A leucine surrounded largely by polar and charged side chains marks the binding site on the target, a YtzH-like protein from Scopulibacillus.

Target sequence: MAFLVLSHQHQMNLIRDIINSHQSDGTARLAEFEQLYRSANSLITQQQANHQLNQTLQSISSYSEQAMNLNTYDGHLQNNKNNFQGWLDTLQ

Starting minibinder, 92 residues: NEVEELIEDVAEVAEEVIEEFNENGEDDEDELFDKVVEKVEERLAELGIDPDSEEYYKVMYGLFRAARRFKDDFTPEAIRATAGWYLRLFFN

Predicted complex (target, then binder):
């Protein structure tokens, strides 16, 4: 059985799209945080990223994990709104 | 043909979840989307599609895009139109 490994860029594009949506819409869903968590940790584990990208991926992983303990997300997005653009710039 | 089968499987899962949601009198679209993603992930696992695979991420990308484009009207038709379009682009 052969599994296709998602390319580094496709995983980053998915993360970028979700973060863009949080920034632009100001709303989020649990499934989005679960996907962010999974994808960020996958990229960290692959050890393909430079130091700055790894720091960004760790921040996104923490941002997502913290949300999984919440009932609503508006305050969490507001607390992190100043981080979104820096993350997006690094995820190029 | 394989892409069309995958698109139909995803739409079929979404339709079943939406029908069950409506039968139960539930009306939280964010909860609906979270359930759709959960059931789609279960179906992908049944098909042997690895969460790190290109196919998996393309399906998730399509779902998240469909949900954001049609956030007030998340339906099986919206899933087919948007997710199907993205899947066909990525597999061509």
């Amino acid at each position: 059985m052969a599994f296709l490994v998602l390319s580094h860029q496709h995983q980053m594009n998915l993360i970028r799209d979700i973060i863009n949506s949080h920034q632009s819409d100001g709303t989020a869903r649990l499934a989005e945080f679960e996907q962010l968590y999974r994808s960020a940790n996958s990229l960290i584990t692959q050890q393909q990223a430079n130091h700055q990208l790894n720091q960004t991926l760790q921040s996104i992983s923490s941002y997502s994990e913290q949300a999984m303990n919440l009932n609503t997300y508006d305050g969490h997005l507001q607390n992190n709104k100043n981080n979104f653009q820096g993350w997006l710039d690094t995820l190029q | 043909n394989e892409v069309e089968e995958l698109i139909e499987d995803v739409a079929e899962v979404a339709e079943e979840v939406i029908e069950e949601f409506n039968e139960n009198g539930e009306d939280d679209e964010d909860e609906l989307f979270d359930k759709v993603v959960e059931k789609v992930e279960e179906r992908l696992a049944e098909l042997g599609i690895d969460p790190d695979s290109e196919e998996y991420y393309k399906v998730m990308y399509g779902l998240f895009r469909a949900a954001r484009r049609f956030k007030d009207d998340f339906t099986p038709e919206a899933i087919r139109a948007t997710a199907g379009w993205y899947l066909r682009l990525f597999f061509n």

All structures here are computer models, and every effect on binding is predicted from them rather than measured.

That leucine, target Leu14, initially meets Tyr57, Tyr61 and Phe64 of binder helix 3. Further along this helix, Arg65 and Arg68 face the target's acidic Asp17, Asp25 and Glu32, while binder helix 2 runs past target Arg29, Ala31 and Arg38. Each step makes substitutions in the binder, starting from the best design so far.

## Step 1: M60K+Y61L

M60K+Y61L, in helix 3, comes out ahead in the prediction and is kept. Met60 only grazed target Gln35, whereas Lys60 hydrogen-bonds to it, despite the nearby positive charge of target Arg38. Leu61 covers target Leu14 and Asp17 as the larger tyrosine did. The new hydrogen bond may help, but neither substitution is tested alone.

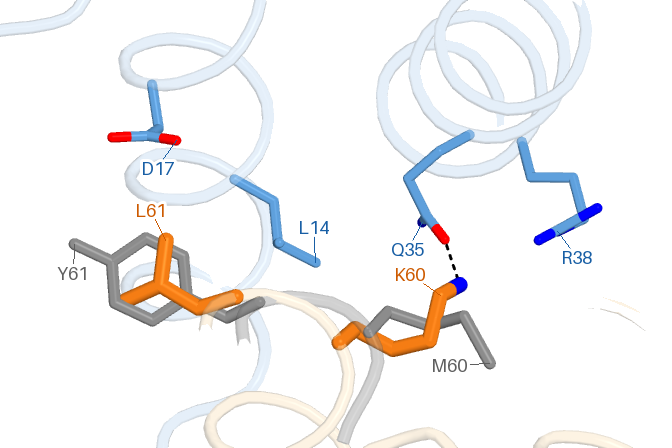
Y61L and M60K near target Leu14, Asp17, Gln35 and Arg38, with old side chains gray, new ones orange and target residues blue. Each close-up shows one of several predicted models, with close polar atoms joined by dashes; some don't hold up in repeat predictions, and the text doesn't count them.

## Step 2: D52Y+F64Q

With D52Y+F64Q, the design is predicted to bind far worse, and the pair is dropped. Loop residue Asp52 only brushed target Ser7 and Gln11, but Phe64 lay against target Leu14, Ile18, Ala31, Glu32 and Gln35. The variant cannot be placed reliably on the target. Trading a central aromatic ring for a polar amide is a likely cause, though Tyr52 may contribute.

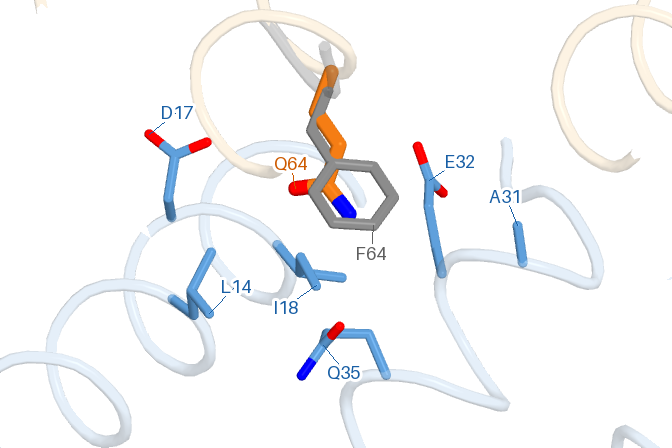
F64Q, overlaid on the earlier design's pose, with target Leu14, Ile18, Ala31, Glu32 and Gln35.

## Step 3: F33Y

F33Y, in helix 2, is predicted to bind better and carries forward. Phe33 rested on target Arg29, and tyrosine keeps that contact while also reaching target Ala31. Elsewhere, binder Tyr57 gains a hydrogen bond to target Gln11 as the packing along helix 3 shifts. A ring with a polar tip plausibly suits this partly charged surface.

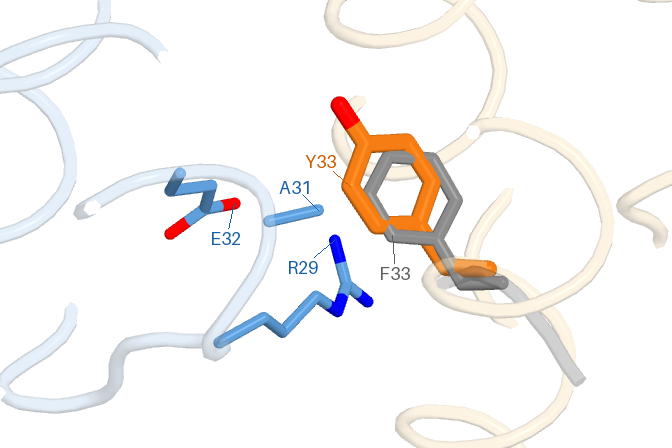
F33Y beside target Arg29, Ala31 and Glu32.

## Step 4: E26G+A67V

The prediction puts E26G+A67V far behind, so neither stays. Glu26, in a binder loop, had no lasting target contact, and Ala67 in helix 3 just reached target Arg29. No dependable bound arrangement emerges. Glycine may loosen the loop, and branched valine suits a helix less well than alanine, but the contacts do not settle the cause.

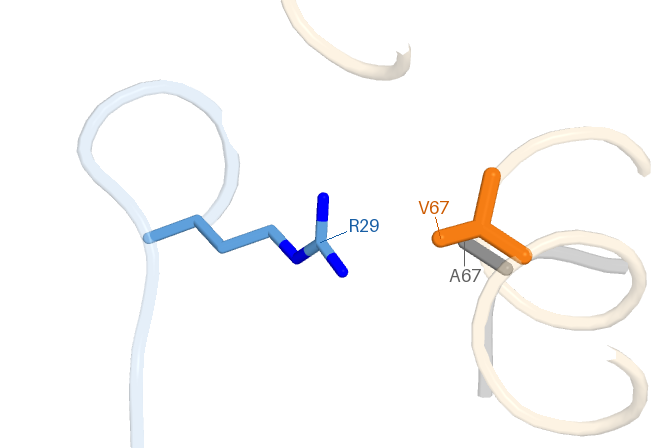
A67V beside target Arg29.

## Step 5: E54Y

E54Y comes out far behind in the prediction and is discarded. Glu54, early in helix 3, lay against target Leu6 and His10. With tyrosine there, the binder's placement becomes uncertain, suggesting that this end of the interface cannot accommodate a bulky, rigid ring.

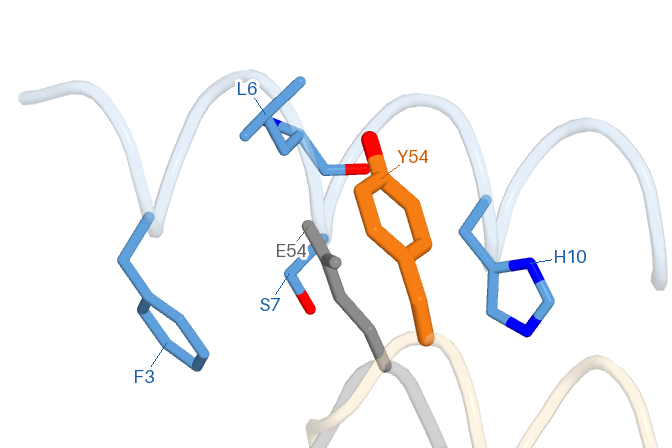
E54Y with target Phe3, Leu6, Ser7 and His10.

## Step 6: A81E

A81E leaves predicted binding about level and is not adopted. Neither alanine nor glutamate at this helix 4 position keeps in contact with the target, which probably explains why the added charge matters so little.

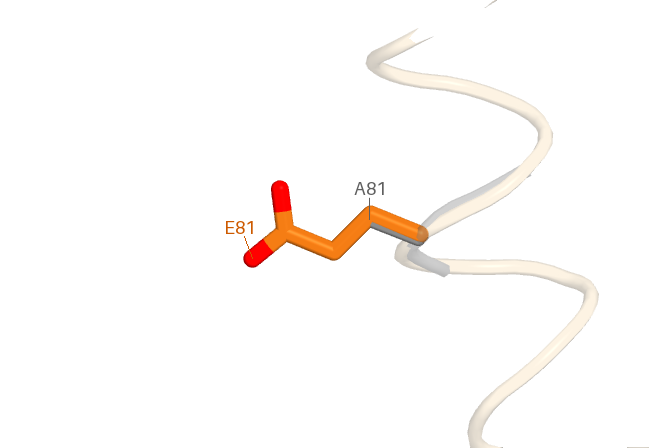
A81E, with no target residue close enough to draw.

## Step 7: Y57M+R65F

Y57M+R65F is predicted to bind much worse and is set aside. In helix 3, Tyr57 touched and hydrogen-bonded to target Gln11, while Arg65 formed a salt bridge with target Asp17. The variant has no trustworthy bound model. Phenylalanine cannot pair with an acid and methionine lacks the flat ring, so either loss could matter.

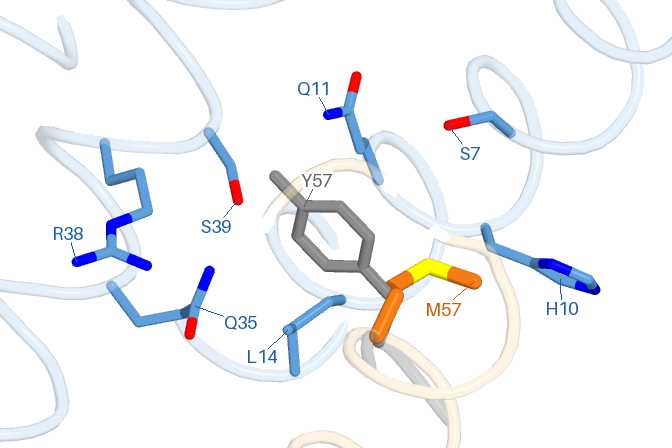
Y57M, overlaid on the earlier design's pose, near target His10, Gln11, Leu14 and Gln35.

## Step 8: Y57L+F64K+A67W+R68N

The helix 3 set Y57L+F64K+A67W+R68N falls far behind in the prediction and is rejected. Arg68 had formed salt bridges with target Asp25 and Glu32 and hydrogen bonds with target Thr27, a network that short, neutral asparagine is unlikely to sustain. The binder also loses its rings at 57 and 64 and gains bulk near target Arg29. Its position is unresolved, and no single substitution can be blamed.

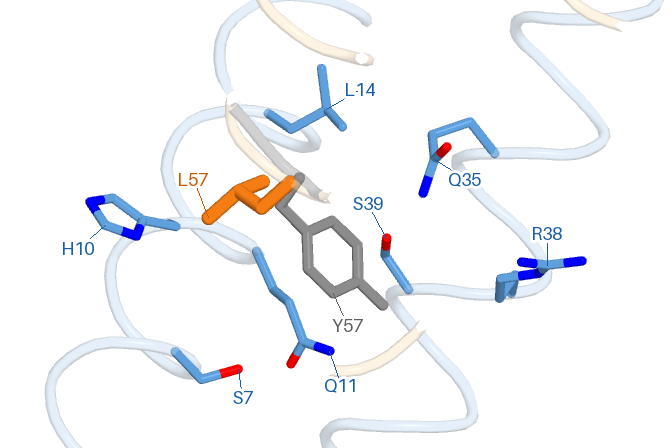
Y57L, overlaid on the earlier design's pose, near target His10, Gln11, Leu14 and Gln35.

## Step 9: D34S

D34S is predicted to bind far worse, so aspartate stays. Asp34, in helix 2, sat against target Leu30 and Ala31 and hydrogen-bonded to the backbone of the latter. Serine only skims both and loses the bond. It is probably too short to replace a carboxylate, which is a good partner for an exposed backbone amide.

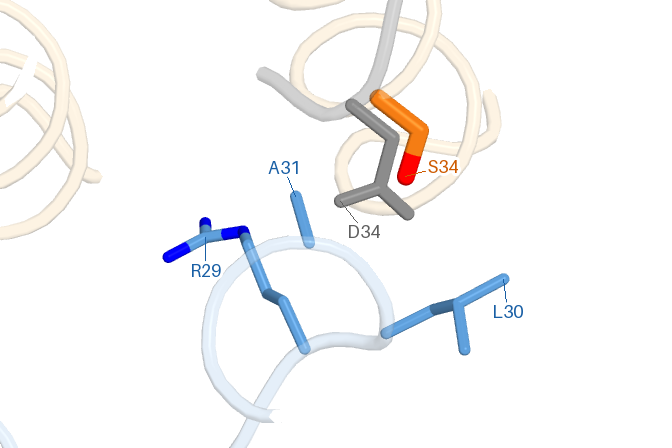
D34S with target Arg29, Leu30 and Ala31.

## Step 10: Y56F+F90W

Y56F+F90W lands far behind in the prediction and is not kept. Tyr56 in helix 3 had no regular target partner, while Phe90 in helix 4 leaned on target His10. The modelled complex is too uncertain to read. Tryptophan might crowd that histidine, or the lost hydroxyl might matter in a way these contacts do not show.

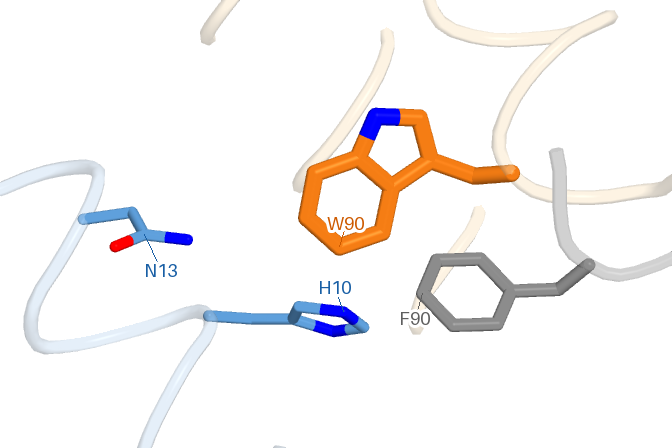
F90W beside target His10 and Asn13.

## Step 11: L61D+F64S

Predicted binding is much worse with L61D+F64S, and both are reverted. In helix 3, Leu61 covered target Leu14, and Phe64 met target Asp17, Ile18, Ser21 and Glu32. No clear binding position remains. Small polar side chains presumably leave the hydrophobic patch uncovered, and the new aspartate may also repel target Asp17.

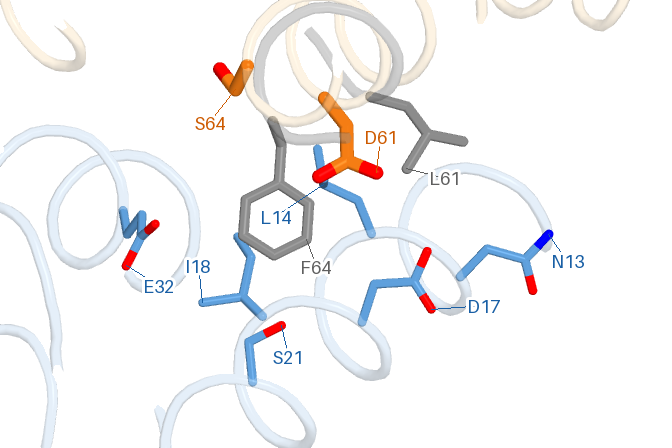
F64S and L61D, overlaid on the earlier design's pose, with target Leu14, Asp17, Ile18, Ser21 and Glu32.

## Step 12: E54A+W85A

E54A+W85A comes out ahead in the prediction and becomes the best design so far. Ala54 keeps glutamate's contact with target His10 but not with Leu6, and binder Leu61 regains target Asp17. Position 85, in helix 4, has no sustained target contact before or after. Small, helix-favoring alanine evidently fits at 54 where tyrosine did not, although the gain could come from either substitution.

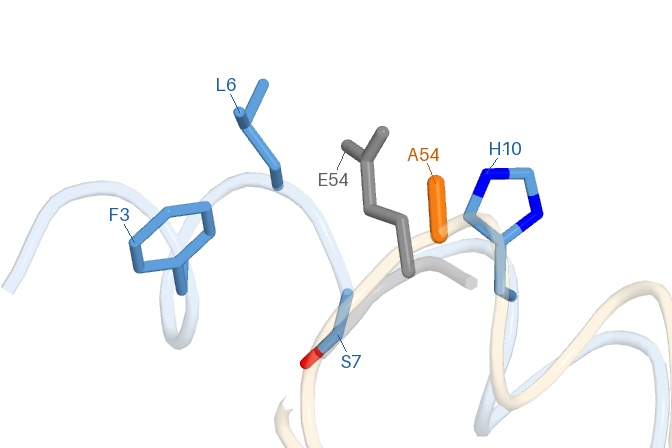
E54A with target Phe3, Leu6, Ser7 and His10.

## Step 13: E26L+D52N+Y57F+K71R

E26L+D52N+Y57F+K71R is predicted to bind better, and all four are retained. Phe57 stays against target His10 and Gln11, giving up tyrosine's hydrogen bond and its contact with target Leu14, so the hydroxyl appears dispensable. In the binder's loops, Asn52 preserves a backbone hydrogen bond with target Ser7, Arg71 edges up to target Asp25 and Thr27, and position 26 remains off the interface. The source of the gain is unclear.

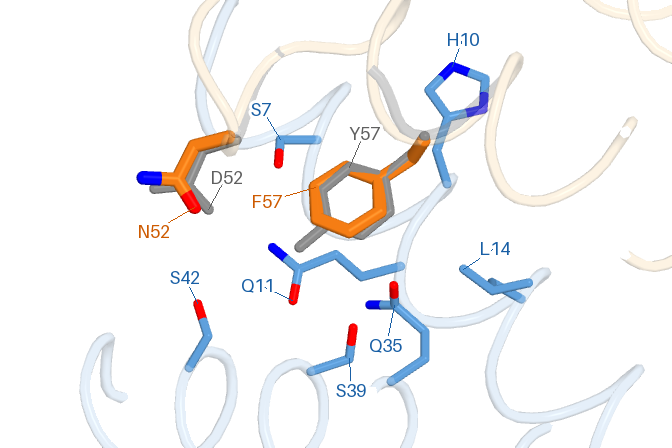
Y57F and D52N near target Ser7, His10, Gln11 and Leu14.

## Step 14: D9S+D30A+E41D+F70N

The prediction places D9S+D30A+E41D+F70N ahead, and the set carries forward. In helix 2, Ala30 gives up a salt bridge with target Arg29, while the shorter Asp41 maintains one with target Arg38. Positions 9 in helix 1 and 70 in helix 3 engage the target in neither design. The contacts do not explain the gain, but they suggest that the bridge from position 30 is expendable.

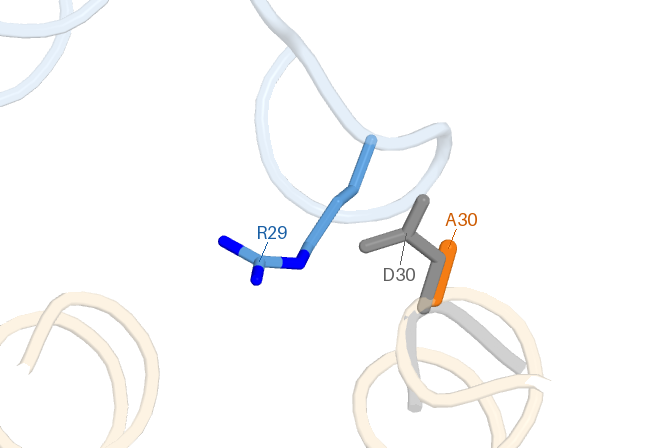
D30A beside target Arg29.

## Step 15: F57M+R68Q

F57M+R68Q, in helix 3, is predicted to bind far worse and is dropped. Phe57 had rested on target His10 and Gln11, and Arg68 had bridged target Asp25 and Glu32. The variant finds no convincing placement. Glutamine can hydrogen-bond but offers these acids no countercharge, a plausible cause that cannot be separated from the loss of the ring.

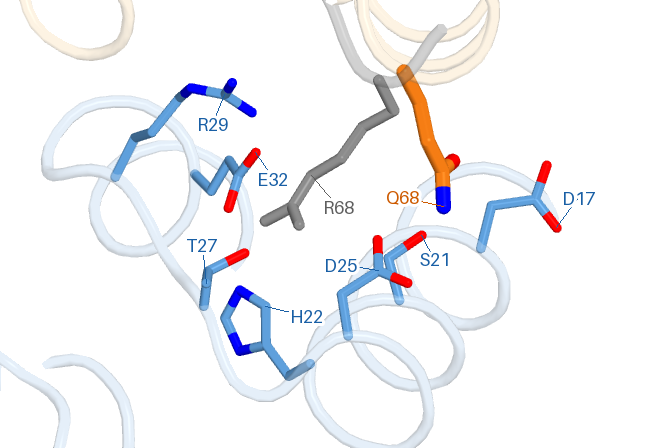
R68Q, overlaid on the earlier design's pose, with target Ser21, Asp25, Thr27 and Glu32.

## Step 16: D34R+K58Y

D34R+K58Y ends up far behind in the prediction and is discarded. Asp34 in helix 2 held the backbone of target Ala31, and Lys58 in helix 3 lay along target His10. The new contacts cannot be established. Arginine cannot accept aspartate's hydrogen bond and may be repelled by target Arg29. That reading agrees with D34S, though Tyr58 could also interfere.

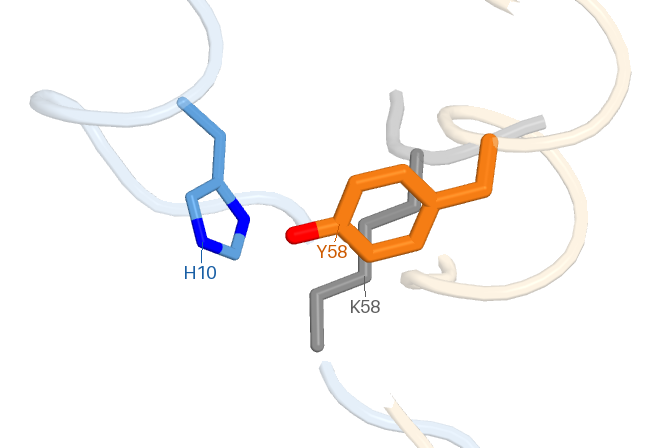
K58Y beside target His10.

## Step 17: Y33Q+D41V+L61W+R68Y

With Y33Q+D41V+L61W+R68Y, predicted binding is much worse, and none is kept. Helix 2 loses the ring that met target Arg29, Ala31 and Glu32, and the acid that paired with target Arg38. Helix 3 gains bulk over target Leu14 and loses the charge facing target Asp25 and Glu32. Any of these could explain why no reliable complex is found.

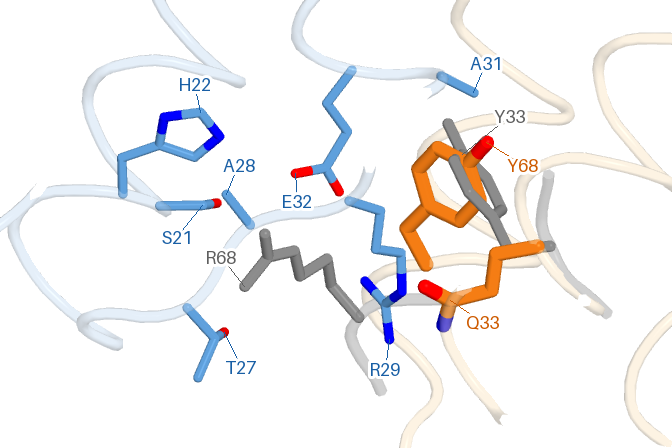
R68Y and Y33Q, overlaid on the earlier design's pose, with target Ser21, Thr27, Arg29, Ala31 and Glu32.

## Step 18: V17T

V17T comes out far behind in the prediction, so valine remains. Neither side chain at this helix 1 position has a stable target contact, yet binder Tyr33, Asp34 and Phe64 lose their packing against target Ala31, Leu30 and Asp17, respectively. Replacing a methyl with a hydroxyl may disturb the binder's own core and shift its interface helices.

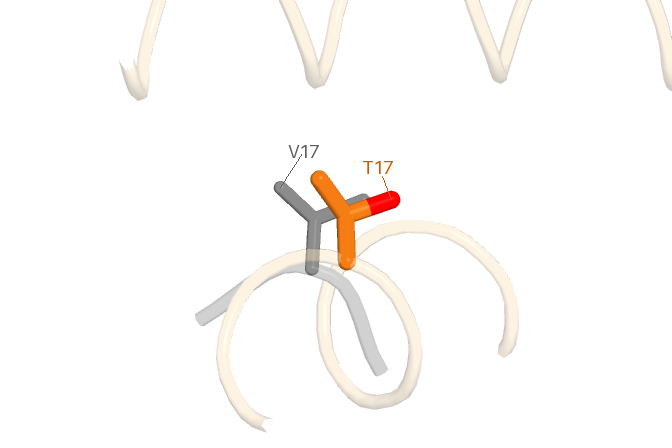
V17T, with no target residue near enough to show.

## Step 19: E55A

E55A, in helix 3, is predicted to bind better and is adopted. Neither residue engages the target directly, but binder Tyr33 and Tyr56 gain hydrogen bonds to target Glu32 and Gln35, respectively, and binder Lys60 settles against target Leu14. Meanwhile, binder Phe64 leaves target Asp17 and Ser21, and binder Ala67 loses a backbone hydrogen bond with target Arg29. Alanine may act indirectly by steadying the helix.

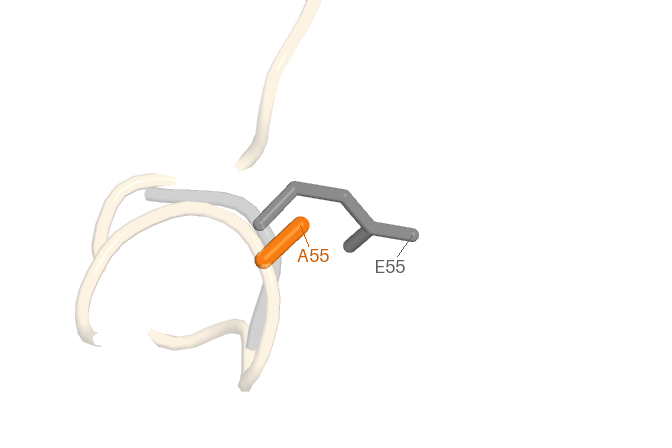
E55A, with no target residue within drawing range.

## What the target wants

The best design overall is that of step 19, which has a confidently modelled interface and is predicted to bind far better than the start. It carries D9S+E26L+D30A+F33Y+E41D+D52N+E54A+E55A+Y57F+M60K+Y61L+F70N+K71R+W85A.

Final sequence: NEVEELIESVAEVAEEVIEEFNENGLDDEAELYDKVVEKVDERLAELGIDPNSAAYFKVKLGLFRAARRNRDDFTPEAIRATAGAYLRLFFN

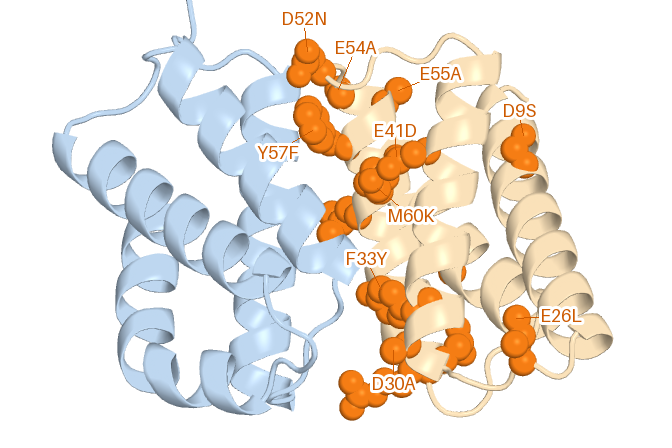
The whole final complex, with the target pale blue, the binder pale orange and side chains that differ from the start as orange spheres.

The predictions favor a hydrophobic center on binder helix 3: Phe64 over target Leu14 and Ile18, Leu61 beside it, and an aromatic ring at 57 against target His10 and Gln11. Around it they favor complementary polar groups, with binder Arg68 between target Asp25 and Glu32, Arg65 and Arg71 at target Asp17 and Asp25, and Lys60 and Tyr56 at target Gln35. Support for these choices comes from contacts and combined substitutions, so their individual weights are uncertain.

On binder helix 2, single substitutions support Asp34 at the backbone of target Ala31, and Tyr33 beside target Arg29 and Glu32. Either acid at binder position 41 can pair with target Arg38. At the start of helix 3, alanine suits positions 54 and 55.

The predictions argue against a bulky ring at binder position 54, serine at 34 and threonine at 17, even though the last lies off the interface. They also disfavor every combination tried that makes position 64 polar or removes the positive charge from 65 or 68.